# Side-chain replacements in a minibinder against an anti-sigma factor antagonist

The target is an anti-sigma factor antagonist from Streptomycetaceae.

Target sequence: MDDEFDITSVCDAGGETVLAVSGEVDVATGELLHRRLAQVLAHRRDLVVDLSAVTFFDCSGLRVLMAARRRAALAGVGLRLRGLSPSVERVLRFTRLRSVFTVDPEPASRVRALAARPGRRPPGGPGLAHSA

Starting binder sequence: PLSPAQRERRRQLENGVHVILMVETERDPELSIEEAKEKIRETFSDPEEGVDEEERAFVLEAAEEYMEEYQRERAAA

Predicted structure:
Amino acid sequence: MDDEFDITSVCDAGGETVLAVSGEVDVATGELLHRRLAQVLAHRRDLVVDLSAVTFFDCSGLRVLMAARRRAALAGVGLRLRGLSPSVERVLRFTRLRSVFTVDPEPASRVRALAARPGRRPPGGPGLAHSA
Amino acid sequence: PLSPAQRERRRQLENGVHVILMVETERDPELSIEEAKEKIRETFSDPEEGVDEEERAFVLEAAEEYMEEYQRERAAA
């Protein structure tokens, strides 16, 4: 089973910390996440929390993120979320609290893939009309 | 009596109530208990969340308790 809870962090060249969370965030693992977020925020570096690999998330996890938001504000550092998995997205939508967080935009590759539908010719392209 | 899974479910629902009302009272410090309960009722009426009637009663009670404490602390400040 690959749903084990894990937290990893890296500090990139810009001085920003990226904390990646994977697995299930519940009452018990949320306490571990809470402690790790407090430790990282004590370093007073801007923080991105990557939630793309979270397979379970409930309001216990939401409370942890809200506590991190308050702690970041008190420390004067930025907090952003990245990669909301379906479980996280559902809770934020259900509670109507997505707007209280700063969420990184979706990757450009997803937007580009939707615009460039495979197997279709662009209608009315000047070059295509001349070569035909 | 509640099973361990039911107690954990109640705790997570209560956490949701607290976070929602913390934000709502930040936006409207004059929020009344009845307004808070209505916001909670609407939130936990989503059929996809599978909140049963006992859980709905629980979240409304939790909302009332939260608002009573909020108003008590606000009056003391």

All structures and changes in binding described here are computed predictions, and none has been measured.

## Round 1: Thr43Glu/Asp46His

In the starting binder, which is the first parent, Thr43 in helix 2 rests against target Phe94, and the loop residue Asp46 grazes the same ring. The prediction for Thr43Glu/Asp46His reads as a large loss in affinity. The variant cannot be placed reliably on the target. A charged glutamate may suit the aromatic surface poorly, but the two replacements cannot be judged separately.

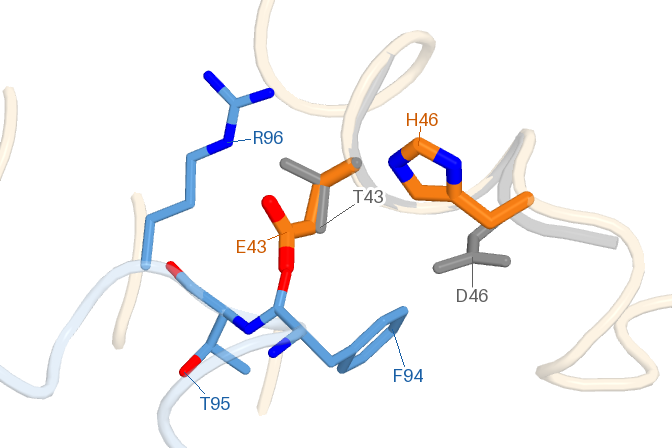
Thr43Glu/Asp46His overlaid on the parent's pose near target Phe94, Thr95 and Arg96, with old side chains in gray, new ones in orange and target residues in blue. Only one of the repeated predictions is pictured each time, with dashes for its possible hydrogen bonds; only those that persist from model to model count as bonds in the text.

## Round 2: Asn15Phe/Thr43Val

Binder Asn15, in helix 1, lies against target Cys59 and Arg63 and hydrogen-bonds to target Ser60 and Arg63, while binder Thr43 meets target Phe94. Much weaker binding is computed for Asn15Phe/Thr43Val. No dependable complex emerges. A phenyl ring may be too bulky for the asparagine's site, although losing the threonine hydroxyl could also contribute.

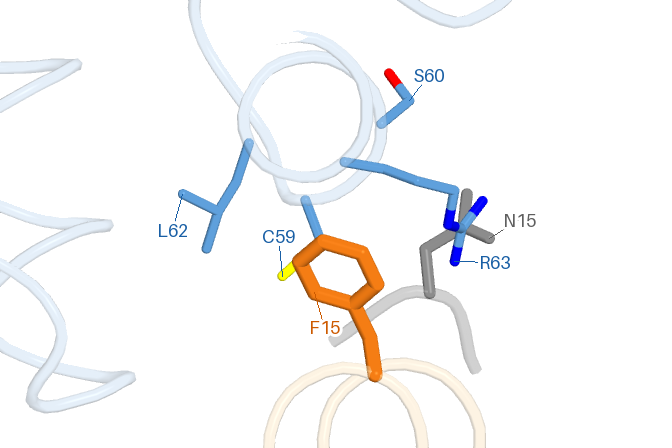
Asn15Phe beside target Cys59, Ser60, Leu62 and Arg63.

## Round 3: Thr43Phe

Binder Thr43 is now replaced alone, putting an aromatic residue where threonine touches target Phe94. In the Thr43Phe variant, the modelled interaction is greatly weakened. The binding geometry is uncertain. Aromatic rings can stack favorably, but this position may lack room for one.

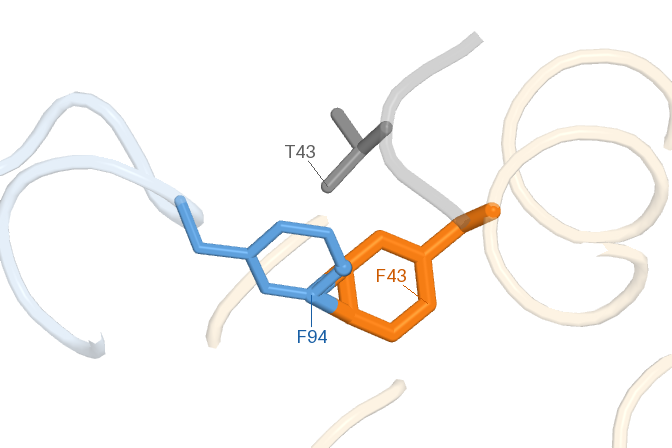
Thr43Phe with target Phe94.

## Round 4: Val19Ile

Binder Val19, in helix 1, nestles among target Leu62, Arg63, Met66 and Leu97. Here Val19Ile sharply lowers predicted binding. The new contacts cannot be assigned. Isoleucine keeps valine's branch next to the backbone and adds a carbon, a shape that may fit this largely nonpolar patch badly.

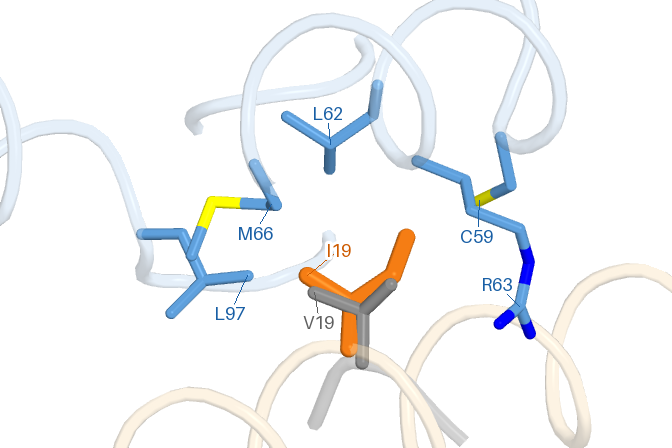
Val19Ile among target Cys59, Leu62, Arg63, Met66 and Leu97.

## Round 5: Phe44Leu

Phe44, in the binder's second helix, lies against target Phe94. If the binder takes on Phe44Leu, its engagement with the target is expected to be impaired. The variant has no well-defined position on the target. Leucine is still hydrophobic, which suggests that the size or flat face of the ring matters.

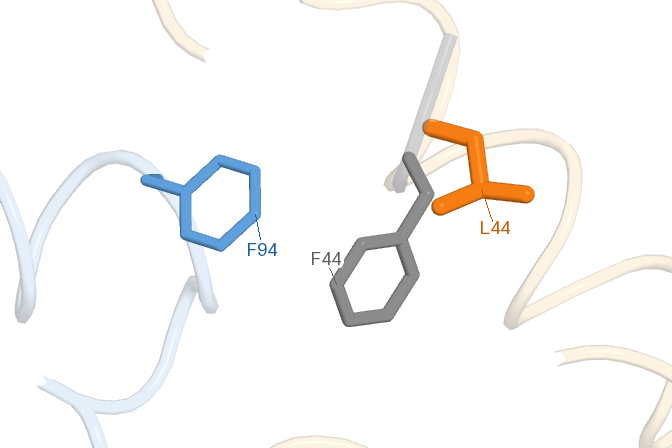
Phe44Leu overlaid on the parent's pose beside target Phe94.

## Round 6: Glu49Arg

The binder's loop residue Glu49 forms a salt bridge with target Arg90 and leans on target Phe94. Compared with the parent, Glu49Arg produces looser predicted binding. Where the arginine settles is unclear, but repulsion from target Arg90 is a plausible cost of reversing the charge.

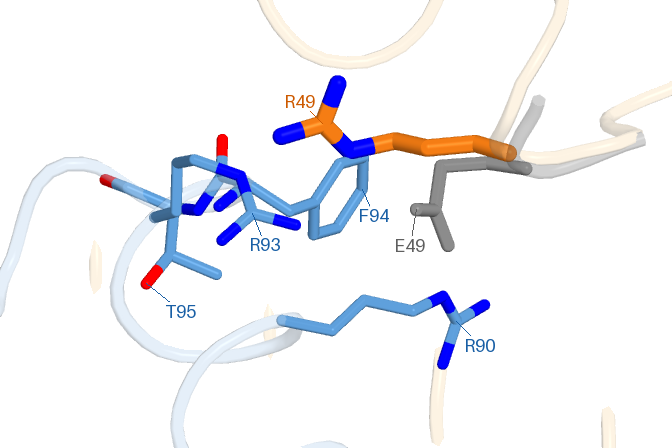
Glu49Arg overlaid on the parent's pose near target Arg90, Arg93, Phe94 and Thr95.

## Round 7: Glu49Asp

Glu49Asp keeps the binder's negative charge but shortens the side chain that reaches target Arg90 and Phe94. The predicted result is a loss in affinity. No trustworthy arrangement is obtained. Aspartate may hold its charge too far from target Arg90 to pair well, while offering little to the neighboring ring. The starting design remains the parent.

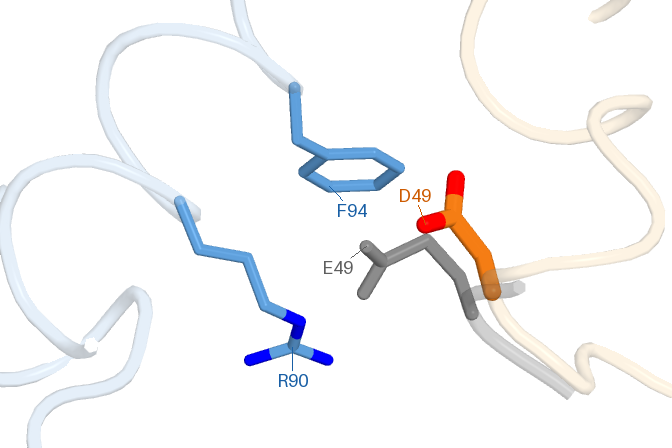
Glu49Asp overlaid on the parent's pose near target Arg90 and Phe94.

## Round 8: Gly16Ala/Glu49Ser

Binder Gly16, in helix 1, only brushes target Cys59. It is replaced together with binder Glu49, the partner of target Arg90 and Phe94. Much tighter binding is computed for Gly16Ala/Glu49Ser, which becomes the parent.

Binder Ala16 and Leu13 now press against target Phe94, while binder Ser49 makes no salt bridge and hardly reaches the ring. Binder Gln12 gains a hydrogen bond to target Asp58, and binder Glu8 now lies near that like charge instead of target Asp26. Binder Asn15 loses its bond to target Ser60, and binder Thr43 leaves target Phe94. Alanine may stabilize the helix and add nonpolar surface, or serine may let the loop settle differently, but neither effect is isolated.

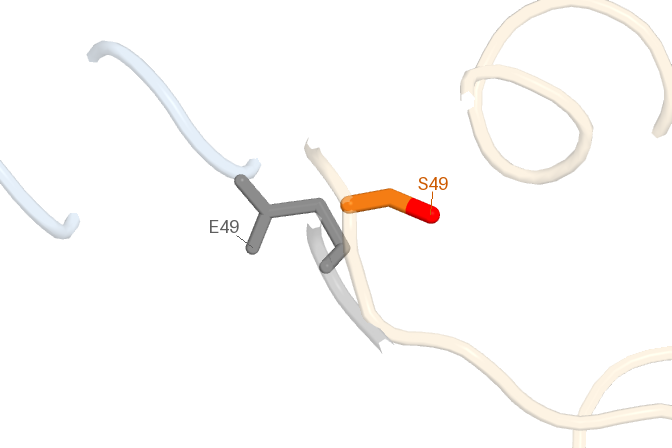
Glu49Ser with the previous binder overlaid on the new pose, where no target residue is near enough to be drawn.

## Round 9: Leu13Met

Binder Leu13, in helix 1, is among the side chains now surrounding target Phe94. In the Leu13Met variant, the predicted interaction is much weaker. Methionine finds no lasting contact, binder Val51 loses touch with target Phe94, and binder Thr43 shifts from target Arg96 back to that ring. Branched leucine may hold this cluster together better than flexible methionine.

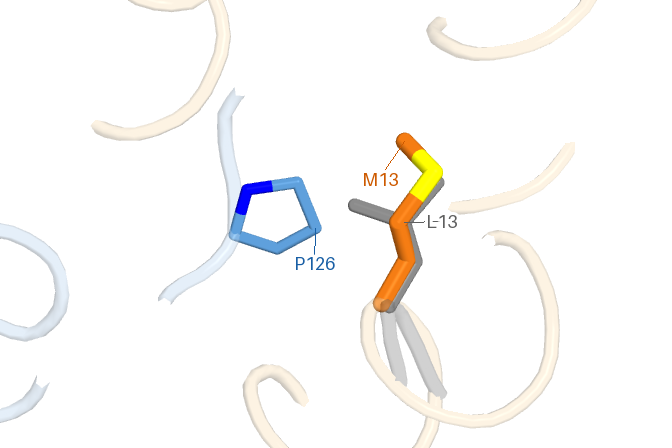
Leu13Met with the parent overlaid on the new pose, shown with target Pro126.

## Round 10: Gln12Asn

Binder Gln12, in helix 1, lies against target Asp58 and hydrogen-bonds both to it and to the backbone of target Cys59. Here Gln12Asn greatly raises predicted binding and is carried forward.

Asparagine keeps the backbone bond but trades the contacts with target Asp58 for packing against target Cys59, which binder Ala16 now also meets. The shorter amide probably lets the helix sit more snugly, suggesting that fit can outweigh an additional hydrogen bond.

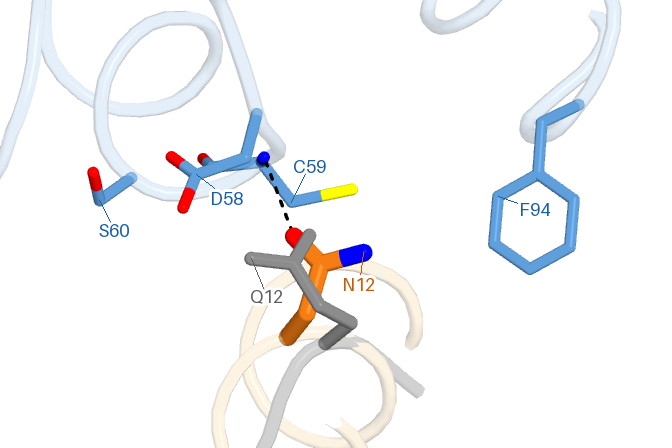
Gln12Asn with target Asp58, Cys59, Ser60 and Phe94.

## Round 11: Val19Leu/Val59Met

Binder Val19 contacts target Leu62, Arg63, Met66 and Leu97, whereas binder Val59, in helix 3, has no regular partner on the target. With Val19Leu/Val59Met, engagement is expected to be enhanced, and this variant becomes the parent.

Binder Leu19 retains target Leu62, Arg63 and Met66 but not Leu97, and binder Met59 stays out of the interface. Binder Ala16 loses its packing with target Cys59, and binder His18 loses a hydrogen bond to target Arg63. These contacts do not explain the gain. Leucine branches farther from the backbone than valine or isoleucine and may suit the helix better, though an indirect effect of methionine is possible.

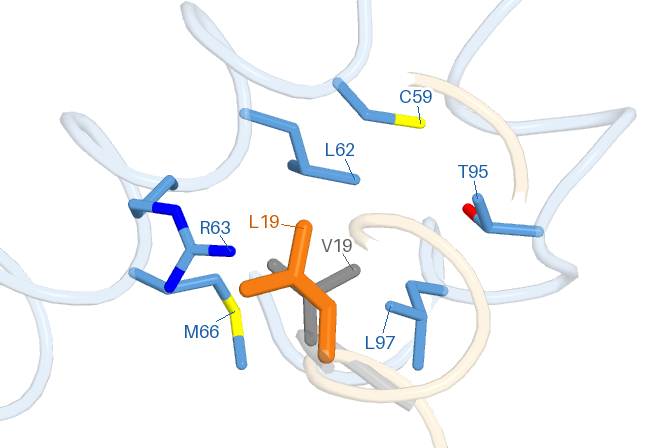
Val19Leu among target Cys59, Leu62, Arg63, Met66, Thr95 and Leu97.

## Round 12: Ile20Ala/Phe44Ser

Binder Ile20, in helix 1, covers target Thr95 and Leu97, and binder Phe44 adjoins target Phe94. Relative to the parent, Ile20Ala/Phe44Ser produces far looser modelled binding. The complex is too uncertain to describe. Both replacements remove nonpolar surface, which probably underlies the loss, although their shares are unknown.

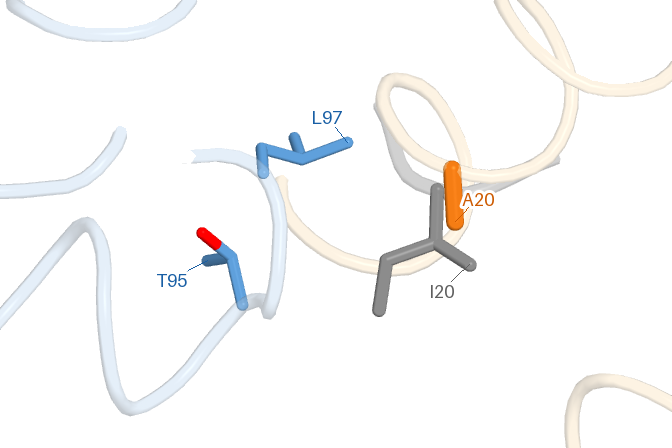
Ile20Ala beside target Thr95 and Leu97.

## Round 13: Asn12Arg/Arg27Leu

Binder Asn12 touches target Cys59 and bonds to its backbone. Farther along helix 1, binder Arg27 skims target Ser99 and Val100. The prediction for Asn12Arg/Arg27Leu points to a large loss in affinity, with no reliable placement of the binder. A long arginine is unlikely to reproduce the short amide's fit, but the leucine may share responsibility.

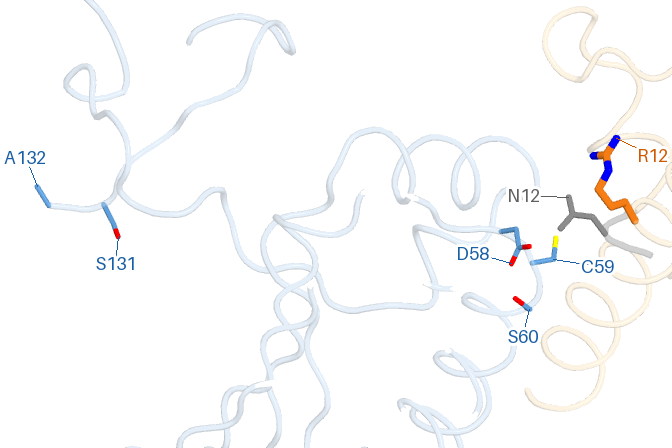
Asn12Arg near target Asp58, Cys59 and Ser60.

## Round 14: Asn15Gly/Arg27Lys

Binder Asn15 rests on target Cys59 and hydrogen-bonds to target Arg63, while binder Arg27 has only glancing contact with target Ser99 and Val100. Essentially unaltered binding is computed for Asn15Gly/Arg27Lys, and the parent is kept.

The glycine scarcely meets target Cys59 and Arg63, and the lysine has no persistent contact. Unless the replacements offset each other, the asparagine's hydrogen bond appears dispensable.

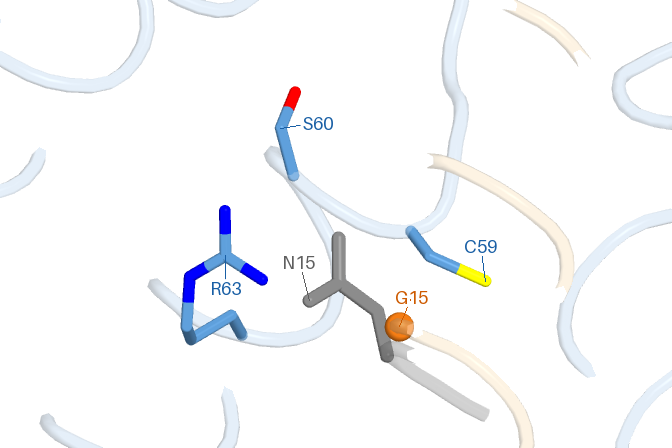
Asn15Gly with target Cys59, Ser60 and Arg63.

## Round 15: Glu26Met/Phe44Leu

Binder Glu26, in helix 1, forms a salt bridge with target Arg69, and binder Phe44 still contacts target Phe94. In the Glu26Met/Phe44Leu variant, the computed interaction is severely weakened. Its contacts remain unresolved. Methionine cannot form the salt bridge, but Phe44Leu is unfavorable alone in round 5, so the loss cannot be assigned to charge only.

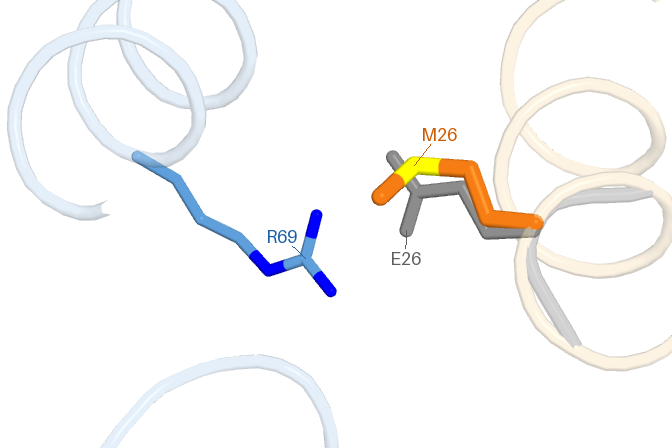
Glu26Met overlaid on the parent's pose beside target Arg69.

## Round 16: Arg27Leu/Ser49Phe

Binder Arg27 lightly touches target Ser99 and Val100, as binder Ser49 does target Phe94. Here Arg27Leu/Ser49Phe steeply lowers predicted binding. No convincing binding mode appears. The new ring may crowd the groups around target Phe94. However, Arg27Leu also accompanies the large loss in round 13 and could itself be harmful.

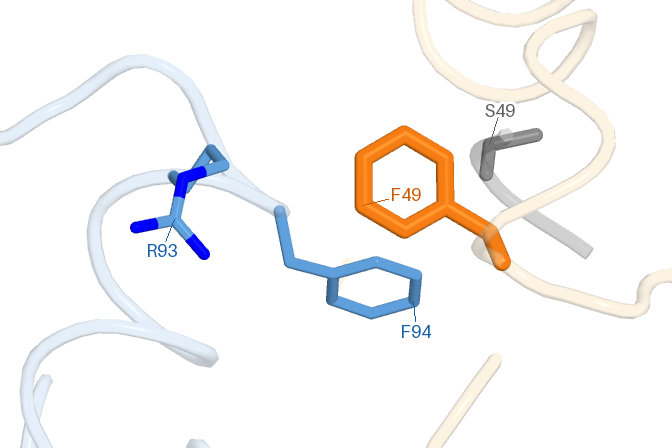
Ser49Phe beside target Arg93 and Phe94.

## Round 17: Glu26Lys/Glu42Leu

Binder Glu26 pairs with target Arg69, while binder Glu42, in helix 2, just reaches target Arg96. If the binder takes on Glu26Lys/Glu42Leu, its engagement is expected to be greatly impaired. The variant's orientation is not established. Removing acidic groups near these arginines and setting a lysine opposite one probably spoils the charge match, though neither replacement is tested alone.

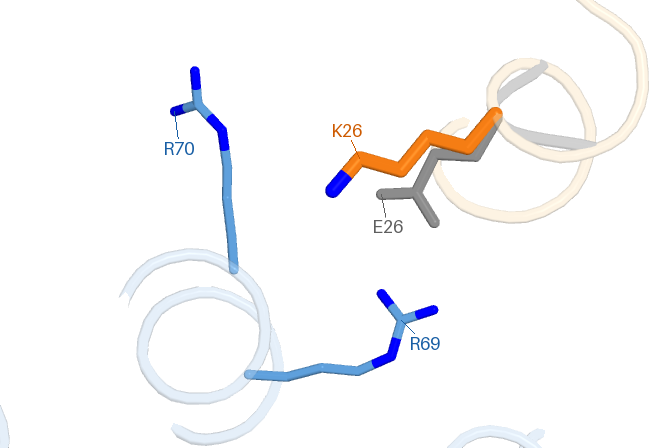
Glu26Lys overlaid on the parent's pose near target Arg69 and Arg70.

## Round 18: Arg9Glu/Asn12Ser

Binder Arg9, in helix 1, makes no consistent target contact, whereas binder Asn12 holds target Cys59 through packing and a backbone hydrogen bond. Compared with the parent, Arg9Glu/Asn12Ser produces looser predicted binding.

The glutamate likewise finds no partner, and the serine only grazes target Cys59. Binder Glu8 no longer sits near the like charge of target Asp58. Serine is probably too short to keep the backbone bond, although the charge reversal at position 9 may also matter.

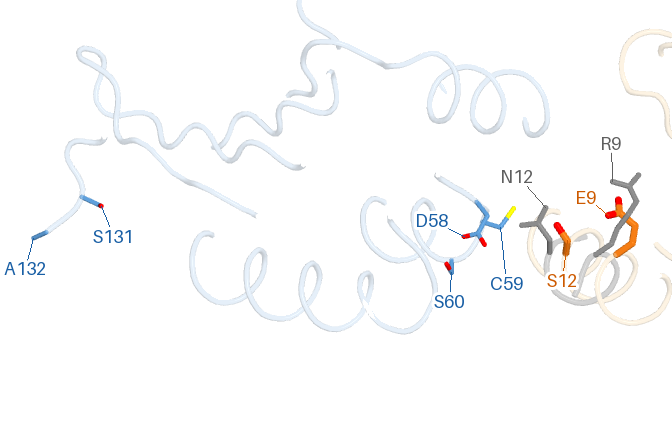
Arg9Glu/Asn12Ser near target Asp58, Cys59 and Ser60.

## The final design and what the target favors

The best design overall is the parent established in round 11. It carries Gln12Asn/Gly16Ala/Val19Leu/Glu49Ser/Val59Met, has a confidently modelled interface, and is predicted to bind far better than the starting design.

Final binder sequence: PLSPAQRERRRNLENAVHLILMVETERDPELSIEEAKEKIRETFSDPESGVDEEERAFMLEAAEEYMEEYQRERAAA

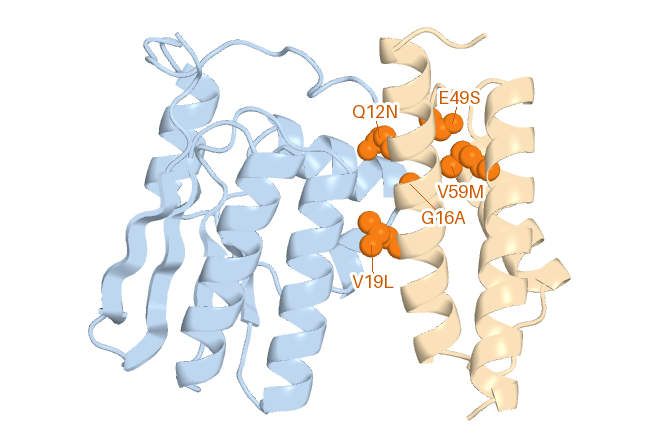
The whole final complex, with the target in pale blue, the binder in pale orange and side chains that differ from the start as orange spheres.

The predictions favor a closely fitted nonpolar cluster around target Phe94, built from binder Leu13, Phe44 and Val51. Small residues at binder positions 16 and 49, alanine and serine, are favored as a pair. Along helix 1, binder Leu19 meets target Leu62, Arg63 and Met66, while binder Ile20 and Val23 extend the packing across target Thr95, Leu97 and Val100. The benefit of binder Leu19 is seen only together with Met59, and the roles of binder Val23 and Val51 rest on modelled contacts alone.

Among polar residues, the clearest preference is a short amide at binder position 12 that bonds to the backbone of target Cys59. Binder Glu26 and Asp46 form salt bridges with target Arg69 and Arg96, respectively, so acidic side chains seem worth retaining there, though neither is tested in isolation. Binder position 15 appears to tolerate a smaller residue.

Single replacements in the binder argue against methionine at 13, isoleucine at 19, phenylalanine at 43, leucine at 44, and arginine or aspartate at 49. Paired replacements argue less firmly against arginine or serine at 12, aromatic bulk at 15 or 49, truncation at 20, lysine at 26 and leucine at 27. In these predictions, the shape of a side chain appears to matter more than added hydrophobicity.